# Fitting a nanobody to a helical surface

How does a binder cover exposed methionine, phenylalanine and leucine side chains while satisfying the glutamates and glutamines among them? That is the problem posed by this helical site on UPF0342 protein SAMN05421852_102151, from Thermoactinomycetaceae. All structures and outcomes here are model predictions, and experiments might disagree.

Target: MQNPYDFAHSLARSIRRSDVYKELQEAQQEVENNPKFKEMLINFRKLQMEVQSLIMQGKEPTPEKKEHMEKLTMAVQGVPAIMKYLQAEERFGIFMNDIQKIILEPANDLFKKWETKAEK

Starting nanobody: EVQLVESGGGVVQPGGSLRLSCAASGFDIEDYLTSWVRQAPGKGPEWVSSIGSSGGRTMYADSVKGRFTISRDNSKNTLYLQMNSLRPEDTALYYCAKDFSLPLLPLRSSQGTLVTVSS

Predicted starting complex, target first:
């Protein structure tokens, strides 16, 4: 019987062959082939991360930053290739999270009996 | 505080129409970009349409252009989605979202409203 490392390598190969991985790979290539779309996506991600960081700190973005984020969002929504990429990325994330939950079950089984329960 | 409540879903035949509503509370819908998102059984979230703040610019996914119309009524603080020429592939749970997070489509914080298109 193969050890866990062998199964992990087999899992990685299976992920590379999956439809969600191939869809993301194709969508990524389409964006990569168009420098304007790639630049728009990168700028969108940078601004999104800035806004999310502020919110996590309990701060609000300035009106100027909020307006800039809305304009960039509307621009991104008008580009099918970028929207296809963003949706493929989300689907792949869900897929990987599902796999991670399965992999983590044995560890969770061992340690949850020592886990401090939330206050009643 | 901030709540979004969807309604108007149901069962309809192909070619039929439905109008979805999203009642907002805790914020003024006019001041935010708001969106419709759908999730078909067994699939990931798919952006459908957005309407921008104040000026009300609208955007649509290619799959729904010409069939769906997003709108809002600021006096009722409500977002709408008029869905015409419905197809079986439009079957999904529909929900609305305040603001957005496009590589991370908004985590659903509401129940949404189910639309089923079948003969």
């Amino acid at each position: 019987m193969q050890n866990p490392y062998d199964f992990a390598h087999s899992l990685a190969r299976s992920i590379r062959r999956s439809d969600v991985y191939k869809e993301l790979q194709e969508a990524q290539q389409e964006v990569e082939n168009n420098p304007k779309f790639k630049e728009m996506l990168i700028n969108f991600r940078k601004l999104q991360m800035e806004v999310q960081s502020l919110i996590m700190q309990g701060k609000e973005p300035t009106p100027e930053k909020k307006e800039h984020m809305e304009k960039l969002t509307m621009a991104v929504q008008g580009v099918p290739a970028i929207m296809k990429y963003l949706q493929a990325e989300e689907r792949f994330g869900i897929f990987m999270n599902d796999i991670q939950k399965i992999i983590l079950e044995p560890a969770n089984d061992l340690f949850k009996k020592w886990e401090t329960k939330a206050e009643k | 505080e901030v709540q979004l409540v969807e309604s108007g879903g149901g069962v309809v035949q192909p070619g039929g129409s439905l109008r979805l509503s999203c009642a907002a509370s805790g914020f003024d819908i006019e001041d935010y970009l708001t969106s419709w998102v759908r999730q078909a059984p067994g699939k990931g979230p798919e952006w459908v349409s957005s309407i921008g703040s104040s000026g009300g610019r609208t955007m649509y996914a290619d799959s729904v252009k010409g069939r769906f119309t997003i709108s809002r009524d600021n006096s009722k603080n409500t977002l709408y989605l008029q869905m015409n020429s419905l197809r079986p592939e439009d079957t999904a749970l529909y929900y609305c979202a305040k603001d957005f997070s496009l590589p991370l489509l908004p985590l659903r914080s509401s129940q949404g409203t189910l639309v089923t298109v079948s003969s």

Numbering is sequential along each chain, with no antibody scheme. Each step changes the current lead, the best binder so far.

## R57P+P103S

Q: Binder Arg57 rests on target Met74, and binder Pro103 on target Phe44 and Leu86. Is R57P+P103S affinity-enhancing, affinity-reducing or affinity-neutral?

A: Affinity-neutral, as predicted, so the starting design stays. Pro57 keeps the methionine contact, while Ser103 only grazes target Glu90.

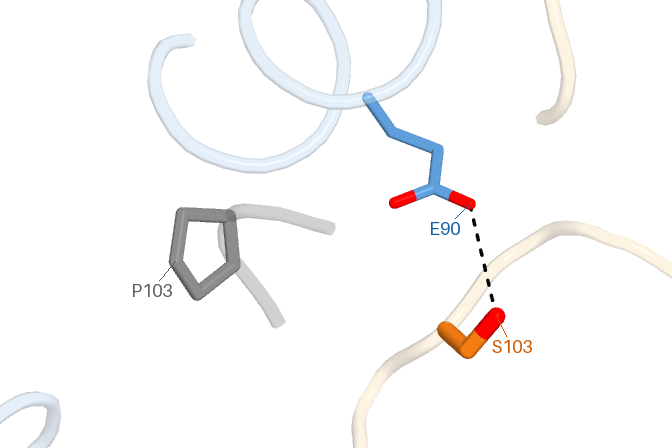
P103S near target Glu90, with the old side chain gray, the new orange and the target blue. The close-ups each come from a single predicted structure, whose polar contacts are dashed; the description keeps to bonds found in a majority of the models.

## R57Y+F100L

Q: Binder Arg57 meets target Met74, and binder Phe100 brushes target Met69 and Thr73. Would I regret ordering R57Y+F100L?

A: Probably; predicted binding gets worse. No reliable pose emerges to explain why.

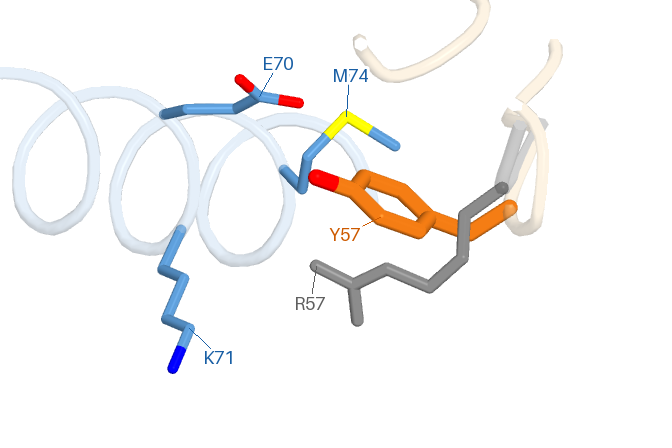
R57Y overlaid on the earlier pose, near target Glu70, Lys71 and Met74.

## P103S

Q: Binder Pro103 lies against target Phe44 and Leu86. P103S alone: keep or toss?

A: Keep; predicted binding improves, making this the current lead. Ser103 has no stable contact, but binder Phe100 gains target Met83 and binder Ser101 gains target Thr73. Removing proline's constraint may let the loop settle, a benefit R57P apparently cancels.

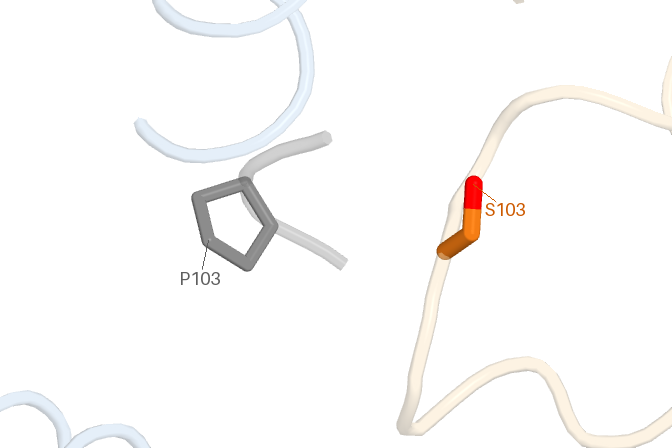
P103S, with no target residue close enough to draw.

## S101G+S103F

Q: Binder Ser101 touches target Phe44, Met69 and Thr73, with a backbone hydrogen bond to Gln48; binder Ser103 is unengaged. Is S101G+S103F an improvement or a regression?

A: A large predicted regression, without a trustworthy pose. Added flexibility or bulk could unsettle the loop.

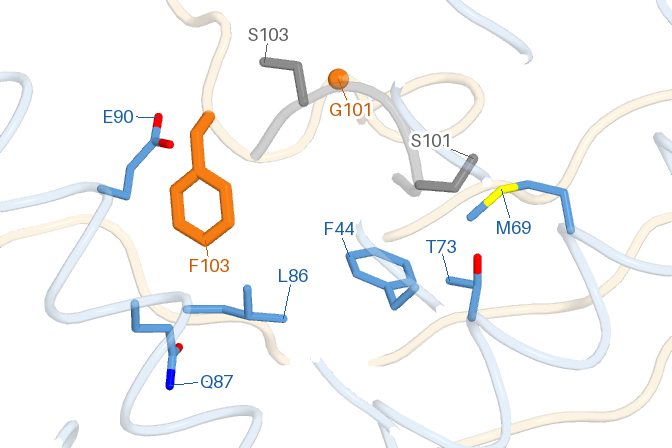
S101G+S103F overlaid on the earlier pose, near target Phe44, Thr73 and Leu86.

## D31E+L33Y

Q: Binder Asp31 grazes target Lys66, and binder Leu33 sits against target Glu70, Thr73 and Met74. Does D31E+L33Y at least match the current lead?

A: No, its predicted binding falls far short. Its placement is uncertain, though tyrosine may be too large for leucine's space.

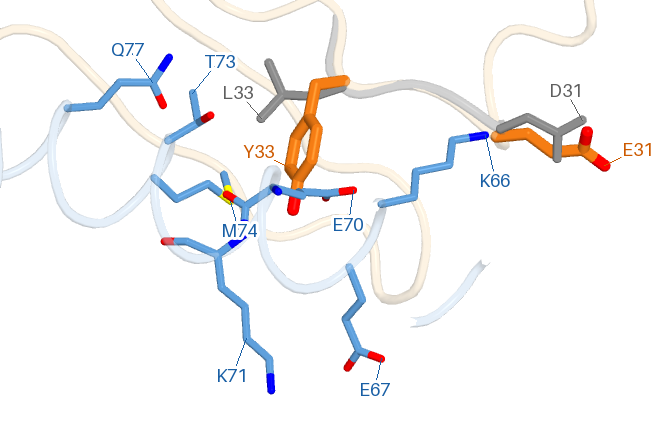
D31E+L33Y overlaid on the earlier pose, near target Lys66, Glu70 and Met74.

## G52R+L104T

Q: Binder Gly52 skims target Glu70 and Met74, while binder Leu104 covers target Gln87 and Glu90. How would you categorise G52R+L104T?

A: Strongly affinity-reducing in the model, which finds no dependable pose. Arginine may crowd the helix, or threonine may sacrifice packing.

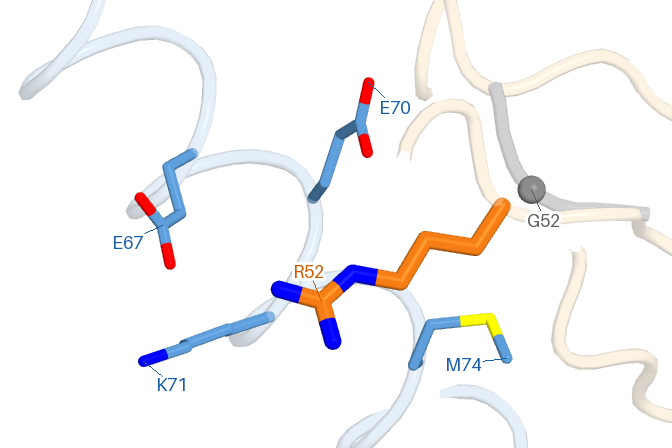
G52R near target Glu67, Glu70, Lys71 and Met74.

## D31N+F100H

Q: Binder Asp31 brushes target Lys66, and binder Phe100 now rests on target Gln77 and Met83. Is D31N+F100H an order I'd regret?

A: Probably; computed binding weakens. Asn31 holds no contact, and His100 moves to target Met69 and Glu70, with a backbone hydrogen bond to Thr73. The more polar ring may suit target Met83 poorly.

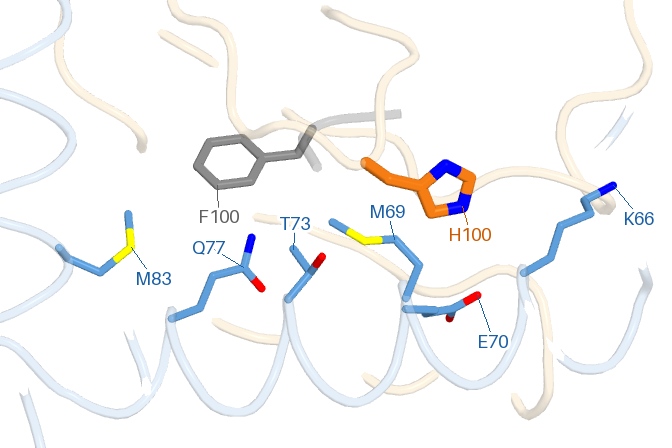
F100H near target Met69, Glu70, Thr73 and Met83.

## L33I+S101R

Q: Binder Leu33 contacts target Glu70, Thr73 and Met74; binder Ser101 contacts target Phe44, Gln48, Met69 and Thr73. Keep or toss L33I+S101R?

A: Toss; modelled binding worsens sharply, and no convincing pose remains. Either isoleucine's branching or arginine's length could disrupt the fit.

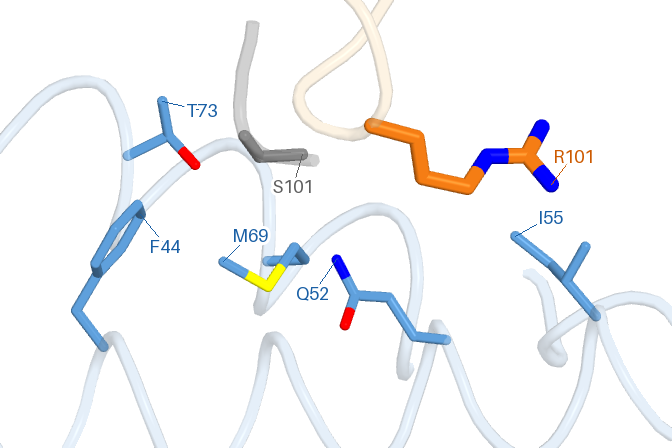
S101R overlaid on the earlier pose, near target Phe44, Met69 and Thr73.

## Y32H+L107G

Q: Binder Tyr32 just reaches target Lys66, and binder Leu107 has no lasting contact. Is Y32H+L107G an advance or a setback?

A: A predicted advance, and both changes carry forward. Neither new residue engages the target, so the effect seems indirect. Binder Gly42 gains a backbone hydrogen bond to target Arg91, and binder Pro45 and Phe100 gain target Glu90 and Phe44 respectively. Some loop contacts go, including the bond to target Gln48.

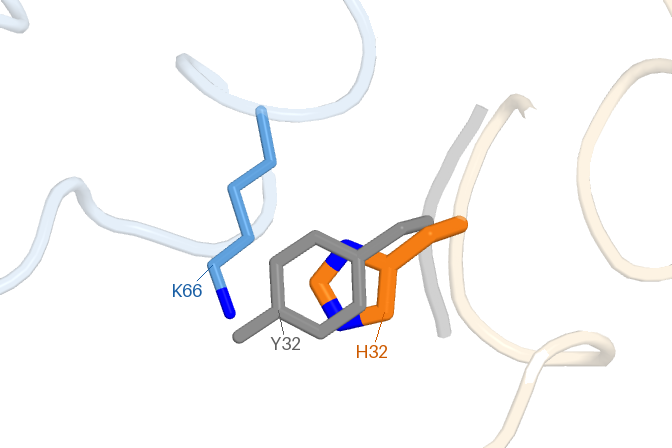
Y32H near target Lys66.

## F100Y

Q: Binder Phe100 now nestles among target Phe44, Thr73, Met83 and Leu86. With the current lead as the bar, does F100Y clear it?

A: No, predicted binding falls short. The pose shifts, placing Tyr100 against target Val51, Ile55 and Met69, with a backbone hydrogen bond to Gln48. The original, largely nonpolar patch probably disfavors the added hydroxyl.

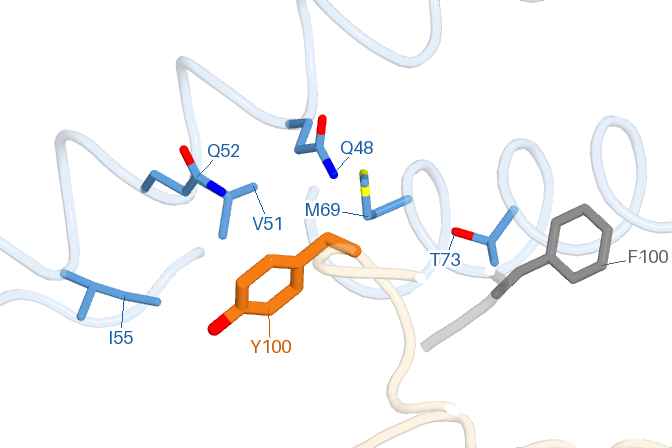
F100Y near target Gln48, Val51, Ile55 and Met69.

## S103N

Q: Binder Ser103 lightly touches target Glu90. Does S103N enhance affinity, reduce it or leave it alone?

A: It greatly reduces predicted affinity. Asn103 still grazes that glutamate, but the binder shifts, losing its Gly42 bond to target Arg91 and its Phe100 contact with target Phe44. The loop may need a smaller residue here.

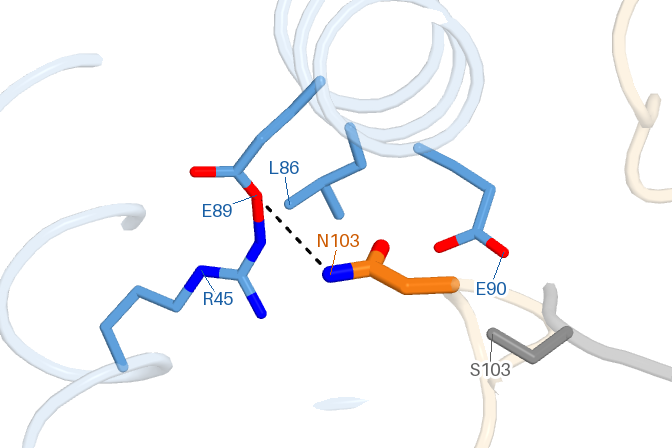
S103N near target Arg45, Leu86, Glu89 and Glu90.

## I29V+G107P

Q: Binder Ile29 and Gly107 both lack persistent target contacts. Would I regret ordering I29V+G107P?

A: Probably; expected binding gets much worse. The replacements stay unengaged, yet binder Leu102 loses target Leu86 and Gln87, and binder Pro45 loses target Arg91. A backbone distortion is plausible, though neither change is isolated.

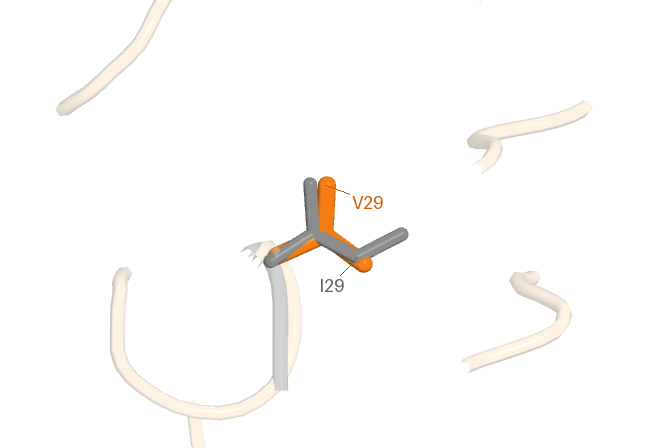
I29V, with no target residue within drawing range.

## G52S+L105S

Q: Binder Gly52 skims target Glu70 and Met74, while binder Leu105 now lacks a steady partner. G52S+L105S: keep or toss?

A: Keep; computed binding improves, and this becomes the current lead. Ser52 settles against target Met74, while Ser105 stays free. Filling a small gap may help, as may replacing an idle hydrophobic side chain.

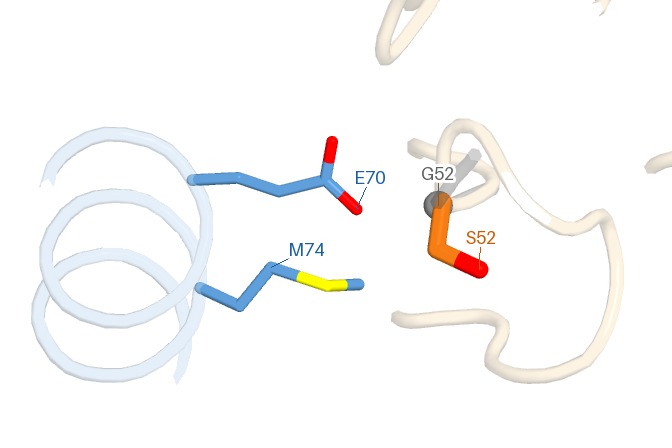
G52S near target Glu70 and Met74.

## S35N

Q: Binder Ser35 just reaches target Gln77. Is S35N an improvement or a regression?

A: Neither; it is predicted to perform on par and is not carried forward. Asn35 hydrogen-bonds to that glutamine, perhaps only repaying the cost of shedding water.

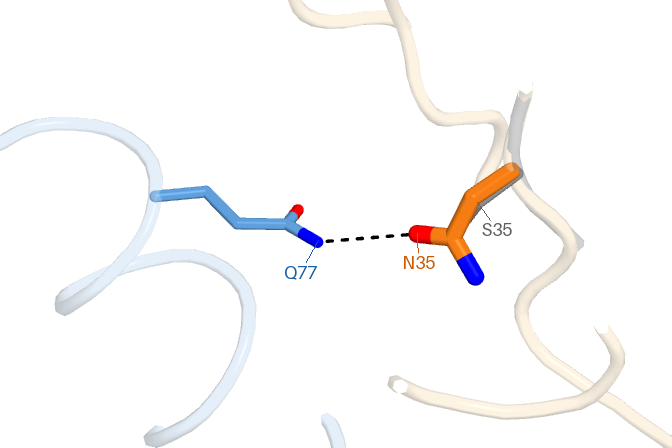
S35N near target Gln77.

## G55D+S103F

Q: Binder Gly55 has no regular contact, and binder Ser103 brushes target Glu90. Is G55D+S103F at least as good as the current lead?

A: No, modelled binding falls far short. Asp55 stays unengaged. Phe103 covers target Met83, Leu86, Gln87 and Glu90, but binder Phe100 loses target Phe44 and Thr73, suggesting that the two rings compete.

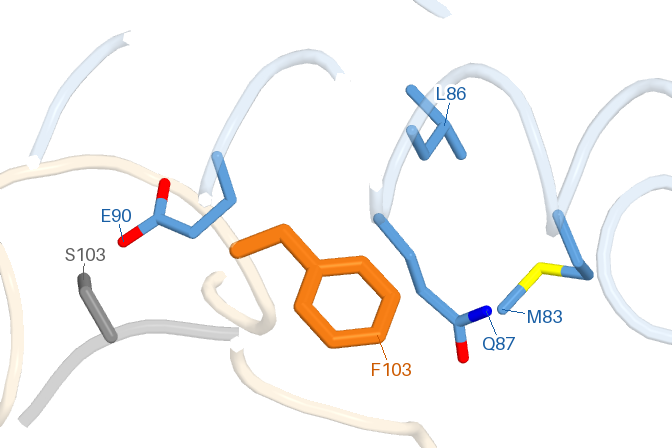
S103F near target Met83, Leu86, Gln87 and Glu90.

## S50F+S53T

Q: Binder Ser50 hydrogen-bonds to target Gln77, and binder Ser53 to target Glu70. Is S50F+S53T affinity-enhancing, reducing or neutral?

A: Strongly affinity-reducing by prediction, with no credible pose. Phenylalanine cannot replace serine's side-chain hydrogen bond and may clash, though threonine could contribute too.

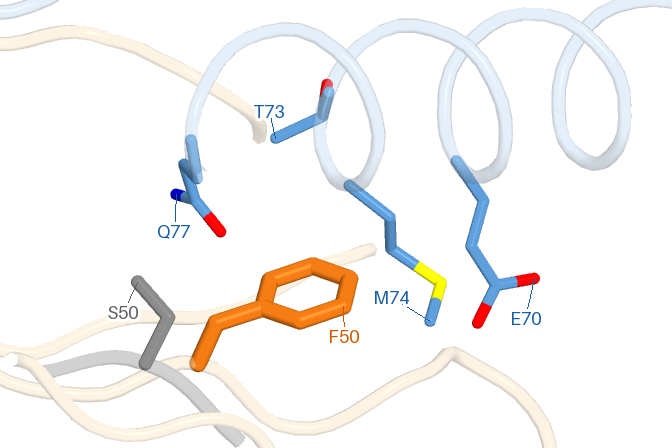
S50F near target Glu70, Thr73, Met74 and Gln77.

## R57I

Q: Binder Arg57 lies against target Met74. Is R57I something I'd regret ordering?

A: Probably; predicted binding drops steeply. Ile57 meets target Glu67 and Lys71 in a shifted pose, and binder Trp47 loses target Met83. Arginine's long, flexible chain may fit the original spot better.

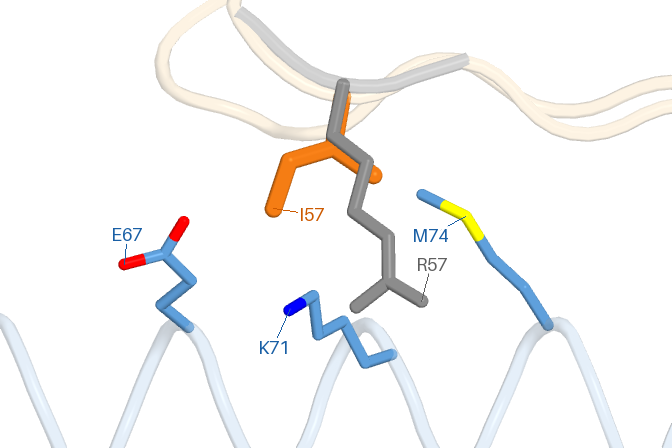
R57I near target Glu67, Lys71 and Met74.

## S52G+S103F

Q: Binder Ser52 rests on target Met74, and binder Ser103 grazes target Glu90. Keep or toss S52G+S103F?

A: Toss; computed binding worsens greatly. Gly52 only skims the target, Phe103 meets target Met83, and the shifted binder loses its Trp47 backbone bond to target Gln87. Lost packing and added bulk may both matter.

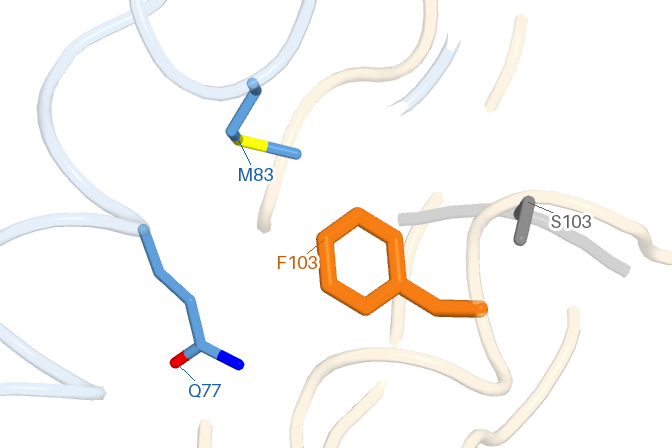
S103F near target Gln77 and Met83.

## P103S+Y32H+L107G+G52S+L105S

The best design carries these changes and is predicted to bind far better than the start, with a confidently modelled interface.

Final nanobody: EVQLVESGGGVVQPGGSLRLSCAASGFDIEDHLTSWVRQAPGKGPEWVSSISSSGGRTMYADSVKGRFTISRDNSKNTLYLQMNSLRPEDTALYYCAKDFSLSLSPGRSSQGTLVTVSS

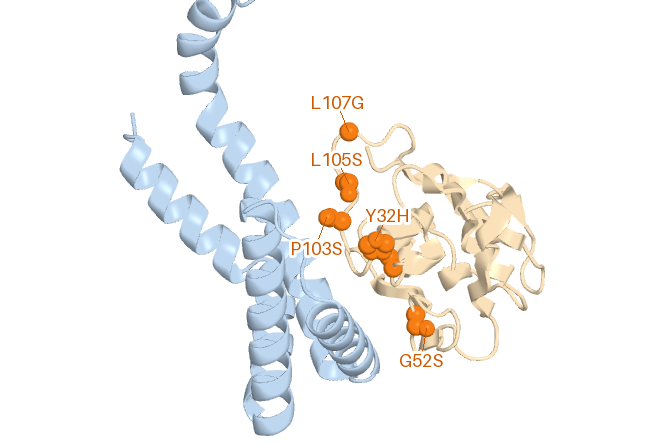
The final complex, with the target pale blue, the binder pale orange and changed side chains as orange spheres.

## What this target wants

The predictions favor hydrophobic packing interspersed with hydrogen bonds. Binder Phe100 supplies a nonpolar ring for target Phe44, Met83 and Leu86, supported by binder Trp47 and Leu102. Binder Leu33, Ser52, Arg57 and Met59 surround target Met74. Small hydroxyl side chains at binder positions 50 and 53 bond to target Gln77 and Glu70, while the nanobody's framework residues Gly42, Pro45 and Glu46 engage the target's Gln87, Glu90 and Arg91 patch.

The predictions also favor serine at binder position 103, despite its scant contact. They disfavor larger residues there, more polar rings at 100 and isoleucine at 57. Bulky replacements at 33, 50, 52 and 101 look risky too, although that evidence comes only from paired changes.